# An antibody Fv against 6-carboxy-5,6,7,8-tetrahydropterin synthase

The target is a bacterial 6-carboxy-5,6,7,8-tetrahydropterin synthase: MEIYKDFSFDSAHFLPHVPEGHKCKNMHGHTYRLRVFVKGERHPHLGWIMDFKELKDIINPLIDQLDHKLINDIKGLENPTAENITVWIWDNIKPLLSNLSKIELYETPTTGVIYNGE

The starting Fv is: VH: EVQLVESGGGLVKPGGSLRLSCAASGFTYKYYVSHWVRQTPEKRLEWVATISPVDGGTYFPDSVKGRFTISRDNAKNSLYLQMNSLRAEDTAVYYCARQRLIFAGGRTHIIEVWGQGTTVTVSS VL: DIVMTQTPLSLSVTPGQPASISCKSSQRLQRGNTNTHLNWYLQKPGQSPQLLIYYVDDRASGVPDRFSGSGSGTDFTLKISRVEAEDVGVYYCMQTLQYPYTFGGGTKVEIK

Predicted complex (target, then binder):
């Protein structure tokens, strides 16, 4: 059984390695949507896999580092493609939450990245 | 002041068991990834266990998997390593260690704080 | 498992002279073009390991600026611009990209 929690953040970025003249080479912004999945079994007494508030409390500090920021200023995200941002998010959450099973990061309502650590 | 103090080391025969303890002060284990790392007599460093703070998930190398167990007692602010079926190769100084907190700018896969170590000798 | 290979095994240095330690990994220590998971530790005589450099080139708190790290991909270097007597000990590189976490074999630095 998997549960999930959605998060969002508004960030600017530019893609420094795309060809000259490509629009993404210029600074621009997105409203990113992040979905975080946790896989596990229901607690025999409590009936849940984990408290959604605890999941929120783990992840919100990471969201605060991205929200209203230029992502290129973050060490390790100097080339902030949606794929690289997704891997960075995974790397920061996974050590705290061993049952993290998947994340989805959407740059627009119709475009996103799905990552499960492989 | 952040401190980690290991205890419970000693001399044990092959096949025996030993439980190591690590008392933490100056911080609360509840929010930190925690590790055990050992140093062999040849001065090699080997990672031997990790426990995740939120869901209590554990990780081990194949050399100790199934023989060692890592646990945490948040009420006592302590970390433990249960070592079973000990072998001569497990002879080492055992350090408990704490990982950097996620709030420090998102570069967190860093074993930052180490204890003083406790010596385990497995000999017949 | 990711194998971490350090060279040289030992280094004897005149005080005030530079030192350089190499660490090579059996595979890249990053997922794509993100953070590179390579750290450096110093173990002084009679002490536990202490963090020197993290993520290739960031100095840990309190580490003097004579220590610097560099590298990418599979090849990494720790440099000491002017070795001092307090820099004596064993230096280890470590990868934290994936389990099992692995260390280099160590480089012993001595004053001659």
């Amino acid at each position: 059984m998997e549960i999930y929690k959605d998060f969002s953040f508004d960030s600017a970025h530019f893609l420094p390695h795309v060809p000259e003249g490509h629009k993404c080479k210029n600074m621009h912004g997105h409203t990113y949507r992040l979905r975080v999945f946790v896989k596990g079994e229901r607690h025999p007494h409590l009936g849940w896999i984990m408290d959604f508030k605890e999941l929120k409390d783990i992840i919100n500090p990471l969201i605060d580092q991205l929200d209203h920021k230029l992502i290129n200023d973050i060490k390790g995200l100097e080339n902030p493609t949606a794929e690289n941002i997704t891997v960075w998010i995974w790397d920061n959450i996974k050590p705290l939450l061993s049952n993290l099973s998947k994340i989805e990061l959407y740059e627009t309502p119709t475009t996103g990245v799905i990552y499960n650590g492989e | 002041e952040v401190q980690l103090v290991e205890s419970g080391g000693g001399l044990v025969k092959p096949g025996g068991s030993l439980r190591l303890s690590c008392a933490a002060s100056g911080f609360t284990y509840k929010y930190y990834v925690s590790h055990w790392v050992r140093q062999t007599p040849e001065k090699r460093l080997e990672w031997v266990a990790t426990i995740s703070p939120v869901d209590g998930g554990t990780y081990f190398p194949d050399s100790v998997k199934g023989r060692f167990t890592i646990s945490r007692d948040n009420a006592k602010n302590s970390l433990y390593l249960q070592m079973n079926s000990l072998r001569a190769e497990d002879t080492a100084v055992y350090y408990c260690a704490r990982q950097r907190l996620i709030f420090a700018g998102g570069r967190t896969h860093i074993i930052e704080v180490w204890g003083q170590g406790t010596t385990v000798t497995v000999s017949s | 498992d990711i194998v971490m290979t350090q060279t040289p095994l030992s280094l004897s240095v005149t005080p005030g002279q530079p030192a350089s330690i190499s660490c090579k990994s059996s595979q890249r220590l990053q997922r794509g073009n993100t953070n590179t998971h390579l750290n450096w530790y110093l173990q002084k005589p009679g002490q536990s390991p202490q963090l020197l450099i993290y993520y290739v080139d960031d100095r840990a708190s309190g580490v003097p600026d004579r220590f610097s790290g560099s590298g990418s991909g599979t090849d990494f270097t720790l440099k000491i611009s002017r070795v001092e007597a307090e820099d004596v000990g064993v230096y280890y590189c470590m990868q934290t990209l994936q389990y099992p976490y692995t260390f280099g074999g160590g480089t012993k630095v001595e004053i001659k």

Numbering is sequential along each chain. Binder residues are marked HC (heavy chain) or LC (light chain), and unmarked residues are the target's.

The site combines helices and adjoining loops. CDR-H2 lies along the loop from Pro95 to Asn99, CDR-H3 reaches Gln65 and Asn92, CDR-L1 meets the helix bearing Asn84, Val87 and Asp91, and CDR-L2 pairs with Lys75. All structures and binding outcomes are computed rather than measured. Each variant is built on and compared with the reference, the best design so far.

## The Asn84 helix and the Pro95 loop

The variant HC I110R/LC N33E is predicted to bind more tightly and becomes the reference. LC Asn33 only grazes the target, whereas glutamate hydrogen-bonds to Asn79 and, through its backbone, to Asn84. HC 110 has no stable contact before or after, so the longer polar side chain in CDR-L1 is the likelier cause, although it is not tested alone.

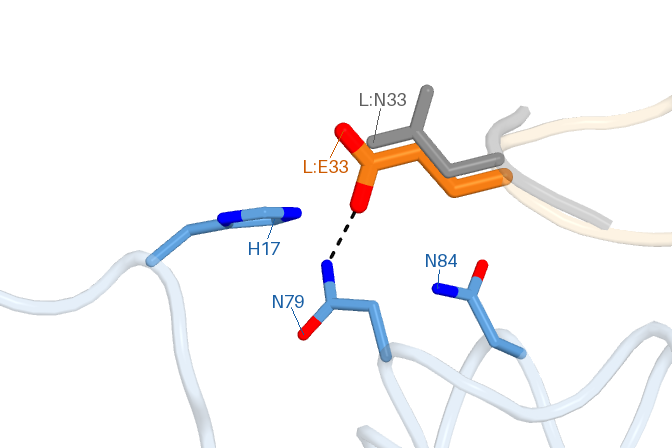
LC N33E, with the old side chain gray, the new one orange, and target His17, Asn79 and Asn84 blue. Dashes in these pictures mark polar contacts in a single prediction; the text counts only contacts that most of the models share.

HC S52L/H109Y is strongly disfavored by the calculation. In the reference, HC Ser52 and HC His109 hydrogen-bond to the backbones of Pro95 and Asp91, respectively. The variant has no reliable placement, so contacts cannot show which replacement is responsible.

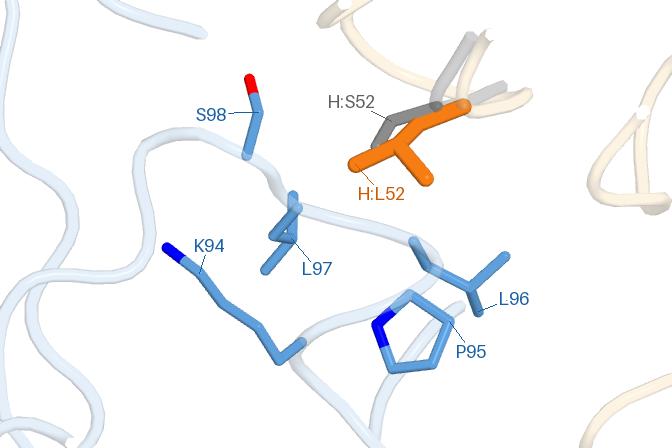
HC S52L beside the target stretch from Lys94 to Ser98.

HC S52Q/F103G is far less likely to bind, by the model. It lengthens the serine bonded to Pro95 and removes the ring resting on Pro61. Glycine might also loosen CDR-H3, but no dependable structure emerges to check this.

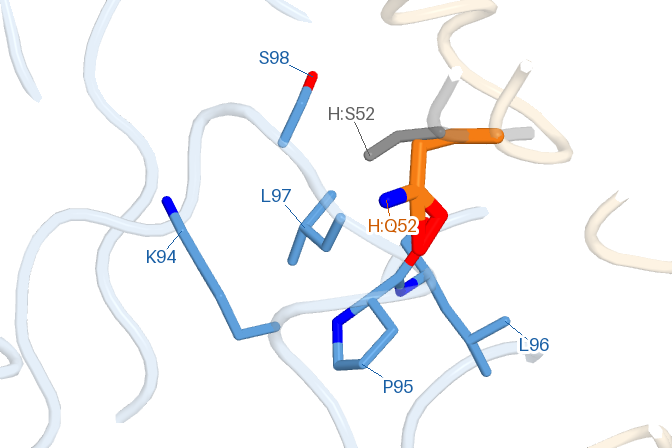
HC S52Q near target Pro95, Leu96 and Ser98.

Combining HC Y59T/LC N35L is expected to hurt. Leucine packs against Lys75, Gly76 and Trp88, which LC Asn35 only brushes, but threonine loses the tyrosine's contact with Ser98. The backbone bond from HC Val54 to Leu96 also disappears, suggesting that losses in CDR-H2 outweigh the new contacts.

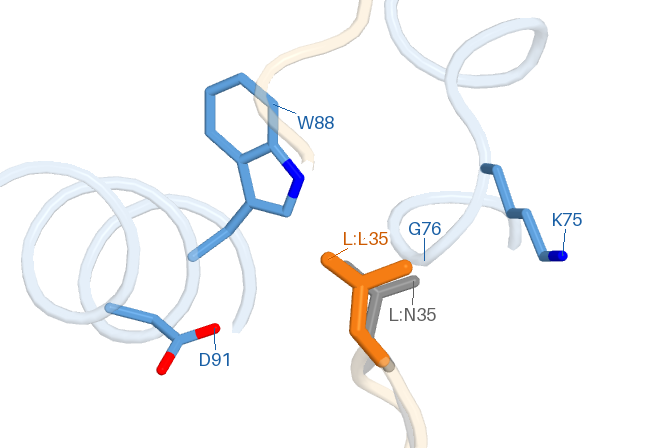
LC N35L among target Lys75, Gly76, Trp88 and Asp91.

HC I102Y/H109F is predicted to bind much more weakly. HC Ile102 lies against Asn92 and Leu96, while tyrosine meets Pro61 instead. Phenylalanine at HC 109 keeps the contact with Pro95, but its ring has no nitrogen to bond with the Asp91 backbone. Either change could unsettle CDR-H3.

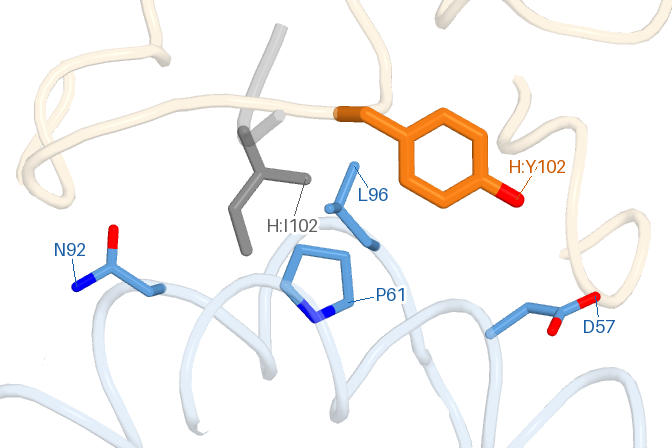
HC I102Y with target Asp57, Pro61, Asn92 and Leu96.

The calculation strongly disfavors HC Y31F/D55A and finds no convincing bound arrangement. HC Tyr31 only skims Ile58 and Leu96, whereas HC Asp55 hydrogen-bonds to Ser98 and to the backbones of Ser98 and Asn99. An alanine side chain cannot make these bonds, which plausibly explains much of the loss.

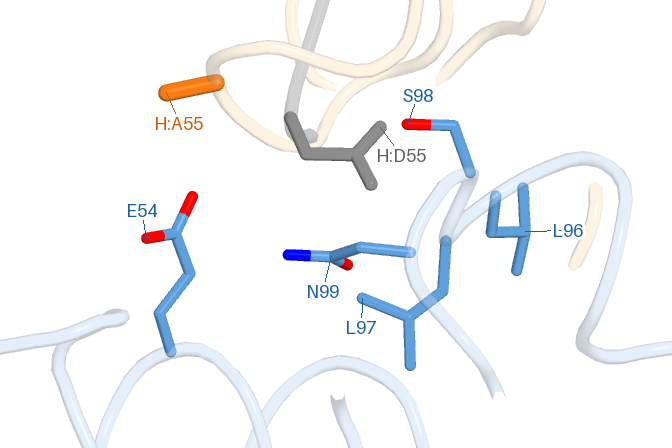
HC D55A beside target Leu97, Ser98 and Asn99.

HC H109K/LC T34Y is expected to hurt greatly. Flexible lysine replaces the histidine bonded to Asp91, and a large ring replaces the threonine fitted against Asn84 and Val87. Crowding or a lost bond is possible, but the modelled complex is too uncertain to tell.

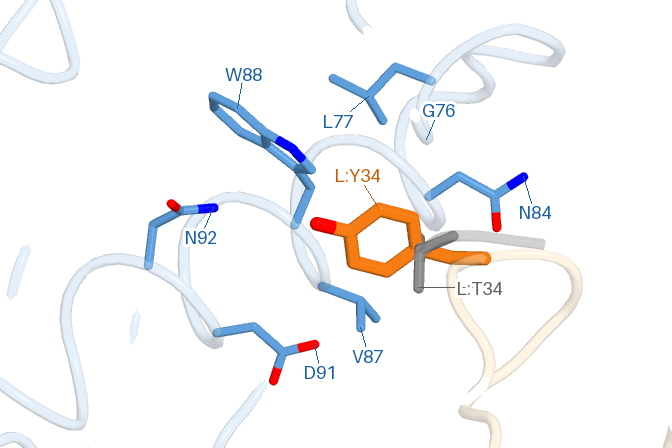
LC T34Y near target Asn84, Val87 and Trp88.

With HC S52A/LC G32L, the Fv is predicted to bind much more tightly, and both substitutions enter the reference. Alanine gives up the serine's bond to Pro95. Leucine covers Glu83, Asn84 and Val87, where glycine hardly reaches the helix. Alongside it, LC Glu33 gains a hydrogen bond to Asn84 and LC Thr34 meets Trp88, so better seating of CDR-L1 probably drives the gain.

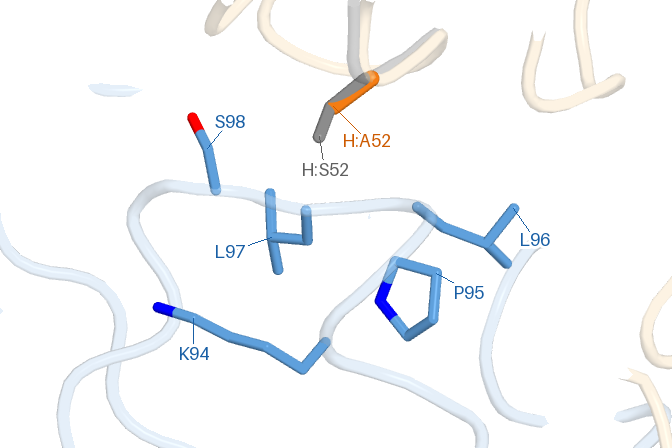
HC S52A alongside target Lys94 to Ser98.

## Packing and polar contacts around CDR-H2 and CDR-L1

HC V54Y/G106L leaves predicted binding about the same and is not retained. Tyrosine keeps the valine's contacts with Glu54 and Ile58 but loses Leu96 and Leu97. At HC 106, backbone bonds to Gln65 and Asn92 give way to packing against Gln65 and Trp88. These exchanges may cancel.

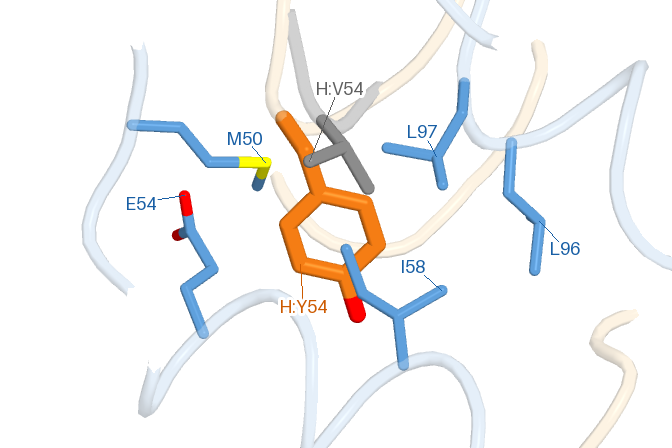
HC V54Y with target Glu54, Ile58, Leu96 and Leu97.

By the model, HC R110I/LC E33Y is far less likely to bind. The restored HC Ile110, like the arginine, has no lasting target contact. Tyrosine loses the glutamate's hydrogen bonds to Asn79 and Asn84, and both its neighbours lose some packing. This suggests that LC Glu33 helps position the loop.

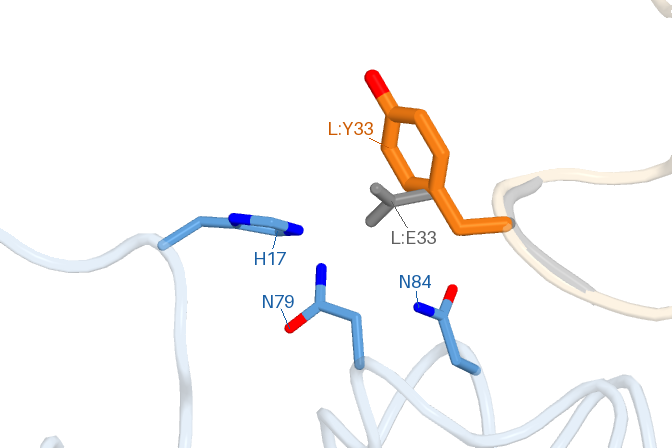
LC E33Y near target His17, Asn79 and Asn84.

HC D55N/LC D58L is predicted to bind more weakly. Although similar in shape to aspartate, HC Asn55 leaves Ser98 and Asn99 for Glu54. LC Leu58 touches Lys75 but cannot preserve the salt bridge. Either lost carboxylate could account for the decline.

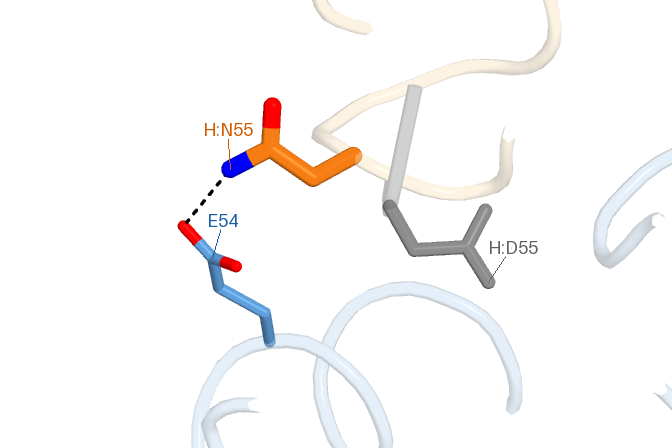
HC D55N and target Glu54, with the old binder superposed on the new pose.

HC G105D/LC E33L is disfavored by the calculation. HC 105 only grazes Gln65 in either form, while leucine at LC 33 forfeits the bonds to Asn79 and Asn84. These target amides again appear to prefer a hydrogen-bonding partner to a hydrophobic one.

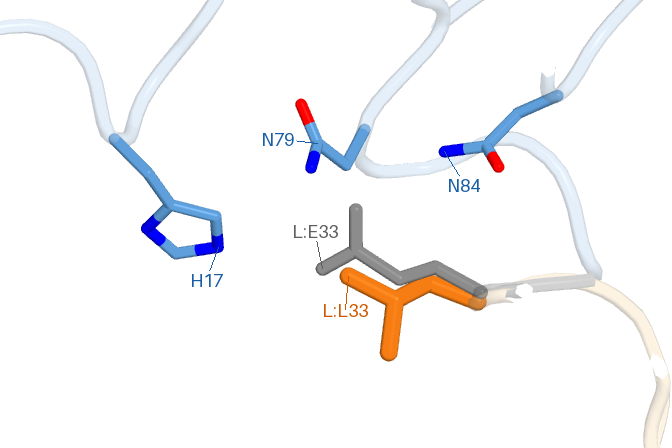
LC E33L beside target His17, Asn79 and Asn84.

HC A52L/F103Y is expected to make little difference, and the reference stands. Leucine packs along Pro95 to Ser98, which alanine touches lightly, but HC Val33, HC Pro53 and HC Val54 lose contacts. The ring at HC 103 moves from Pro61 to Asp57 and Ile58. Since leucine is tolerated here, bulk at HC 52 alone is a doubtful explanation for the earlier HC S52L/H109Y result.

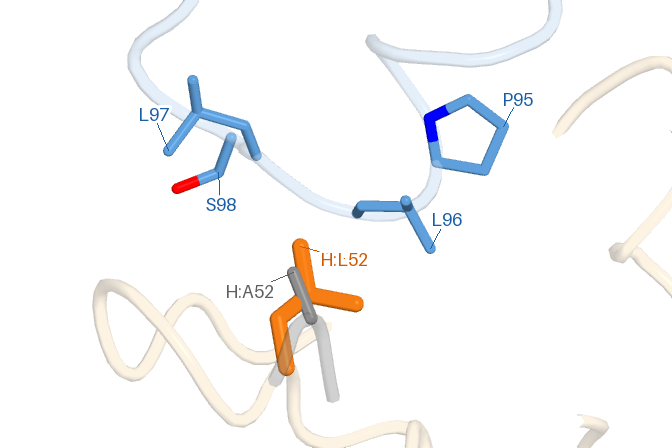
HC A52L with target Pro95, Leu96, Leu97 and Ser98.

## The helix face at Val87 and Asp91

LC R31K/L32E is predicted to bind far more weakly. Lysine stays against Val87 but lacks the arginine's salt bridge to Asp91. Glutamate loses the leucine's packing with Glu83 and Asn84, perhaps because Glu83 repels it, and neighbouring LC Glu33 loses a hydrogen bond to Asn84.

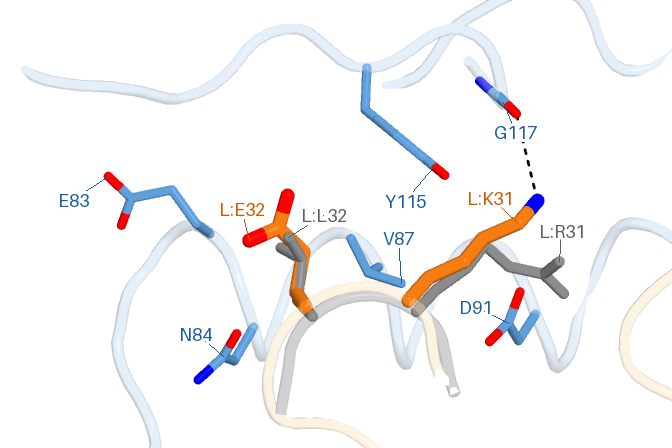
LC R31K/L32E near target Glu83, Asn84, Val87 and Asp91.

HC T108L/LC R31M is favored by the calculation and becomes the reference. Methionine only brushes Val87 and Tyr115, so the Asp91 salt bridge appears dispensable, pointing to LC L32E as the likelier liability in the preceding variant. HC 108 trades a faint contact with Asn92 for faint contacts with Gln65 and Trp88. Elsewhere, HC Tyr31 gains a bond to Asp57 and HC Phe103 meets Gln65, while HC Ile102 loses its packing. The substituted residues' own contacts do not explain the gain.

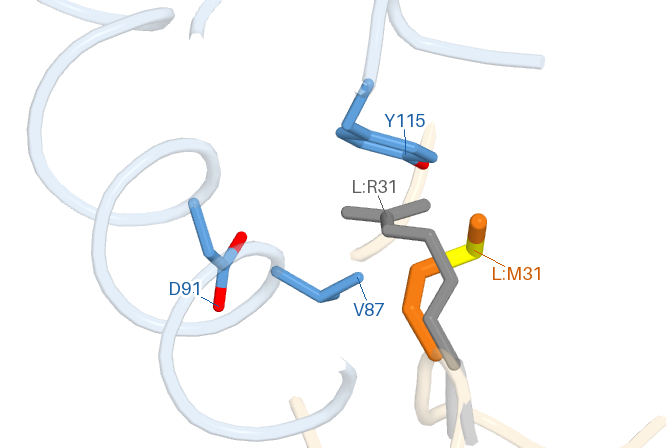
LC R31M with target Val87, Asp91 and Tyr115.

## The interface as a whole

The best design carries HC S52A/T108L/I110R and LC R31M/G32L/N33E, and is predicted to bind much more tightly than the start, through a confidently modelled interface: VH: EVQLVESGGGLVKPGGSLRLSCAASGFTYKYYVSHWVRQTPEKRLEWVATIAPVDGGTYFPDSVKGRFTISRDNAKNSLYLQMNSLRAEDTAVYYCARQRLIFAGGRLHRIEVWGQGTTVTVSS VL: DIVMTQTPLSLSVTPGQPASISCKSSQRLQMLETNTHLNWYLQKPGQSPQLLIYYVDDRASGVPDRFSGSGSGTDFTLKISRVEAEDVGVYYCMQTLQYPYTFGGGTKVEIK

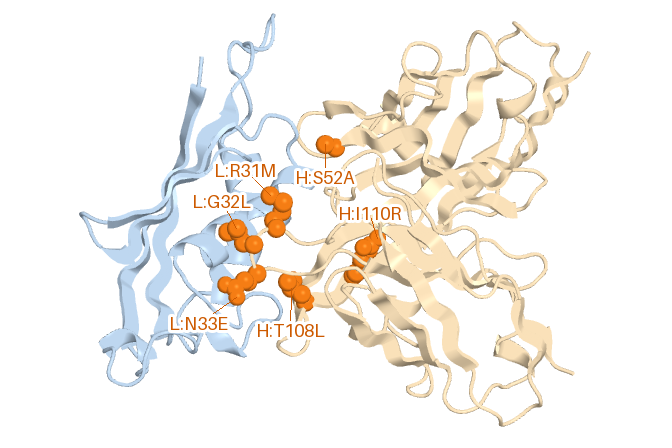
The final complex, with the target pale blue, the binder pale orange, and side chains that differ from the start as orange spheres.

On the light chain, the predictions favor hydrophobic leucine at LC 32 against Glu83, Asn84 and Val87, glutamate at LC 33 bonding to Asn79 and Asn84, and compact threonine at LC 34. LC His37 bonds to Asp91, while acidic LC Asp57 and LC Asp58 pair with Lys75. On the heavy chain, they favor aspartate at HC 55 for Ser98 and Asn99, supported by the HC Tyr59 ring and nonpolar packing around Leu96. HC 52 and HC 54 can accept larger residues, without evident benefit, and LC 31 needs no charge.

The calculations argue against hydrophobic or aromatic residues at LC 33, negative charge at LC 32, and removal of the HC 55 carboxylate. Every variant replacing HC His109 is also strongly disfavored. Because all substitutions come in pairs, each of these positional preferences remains an inference.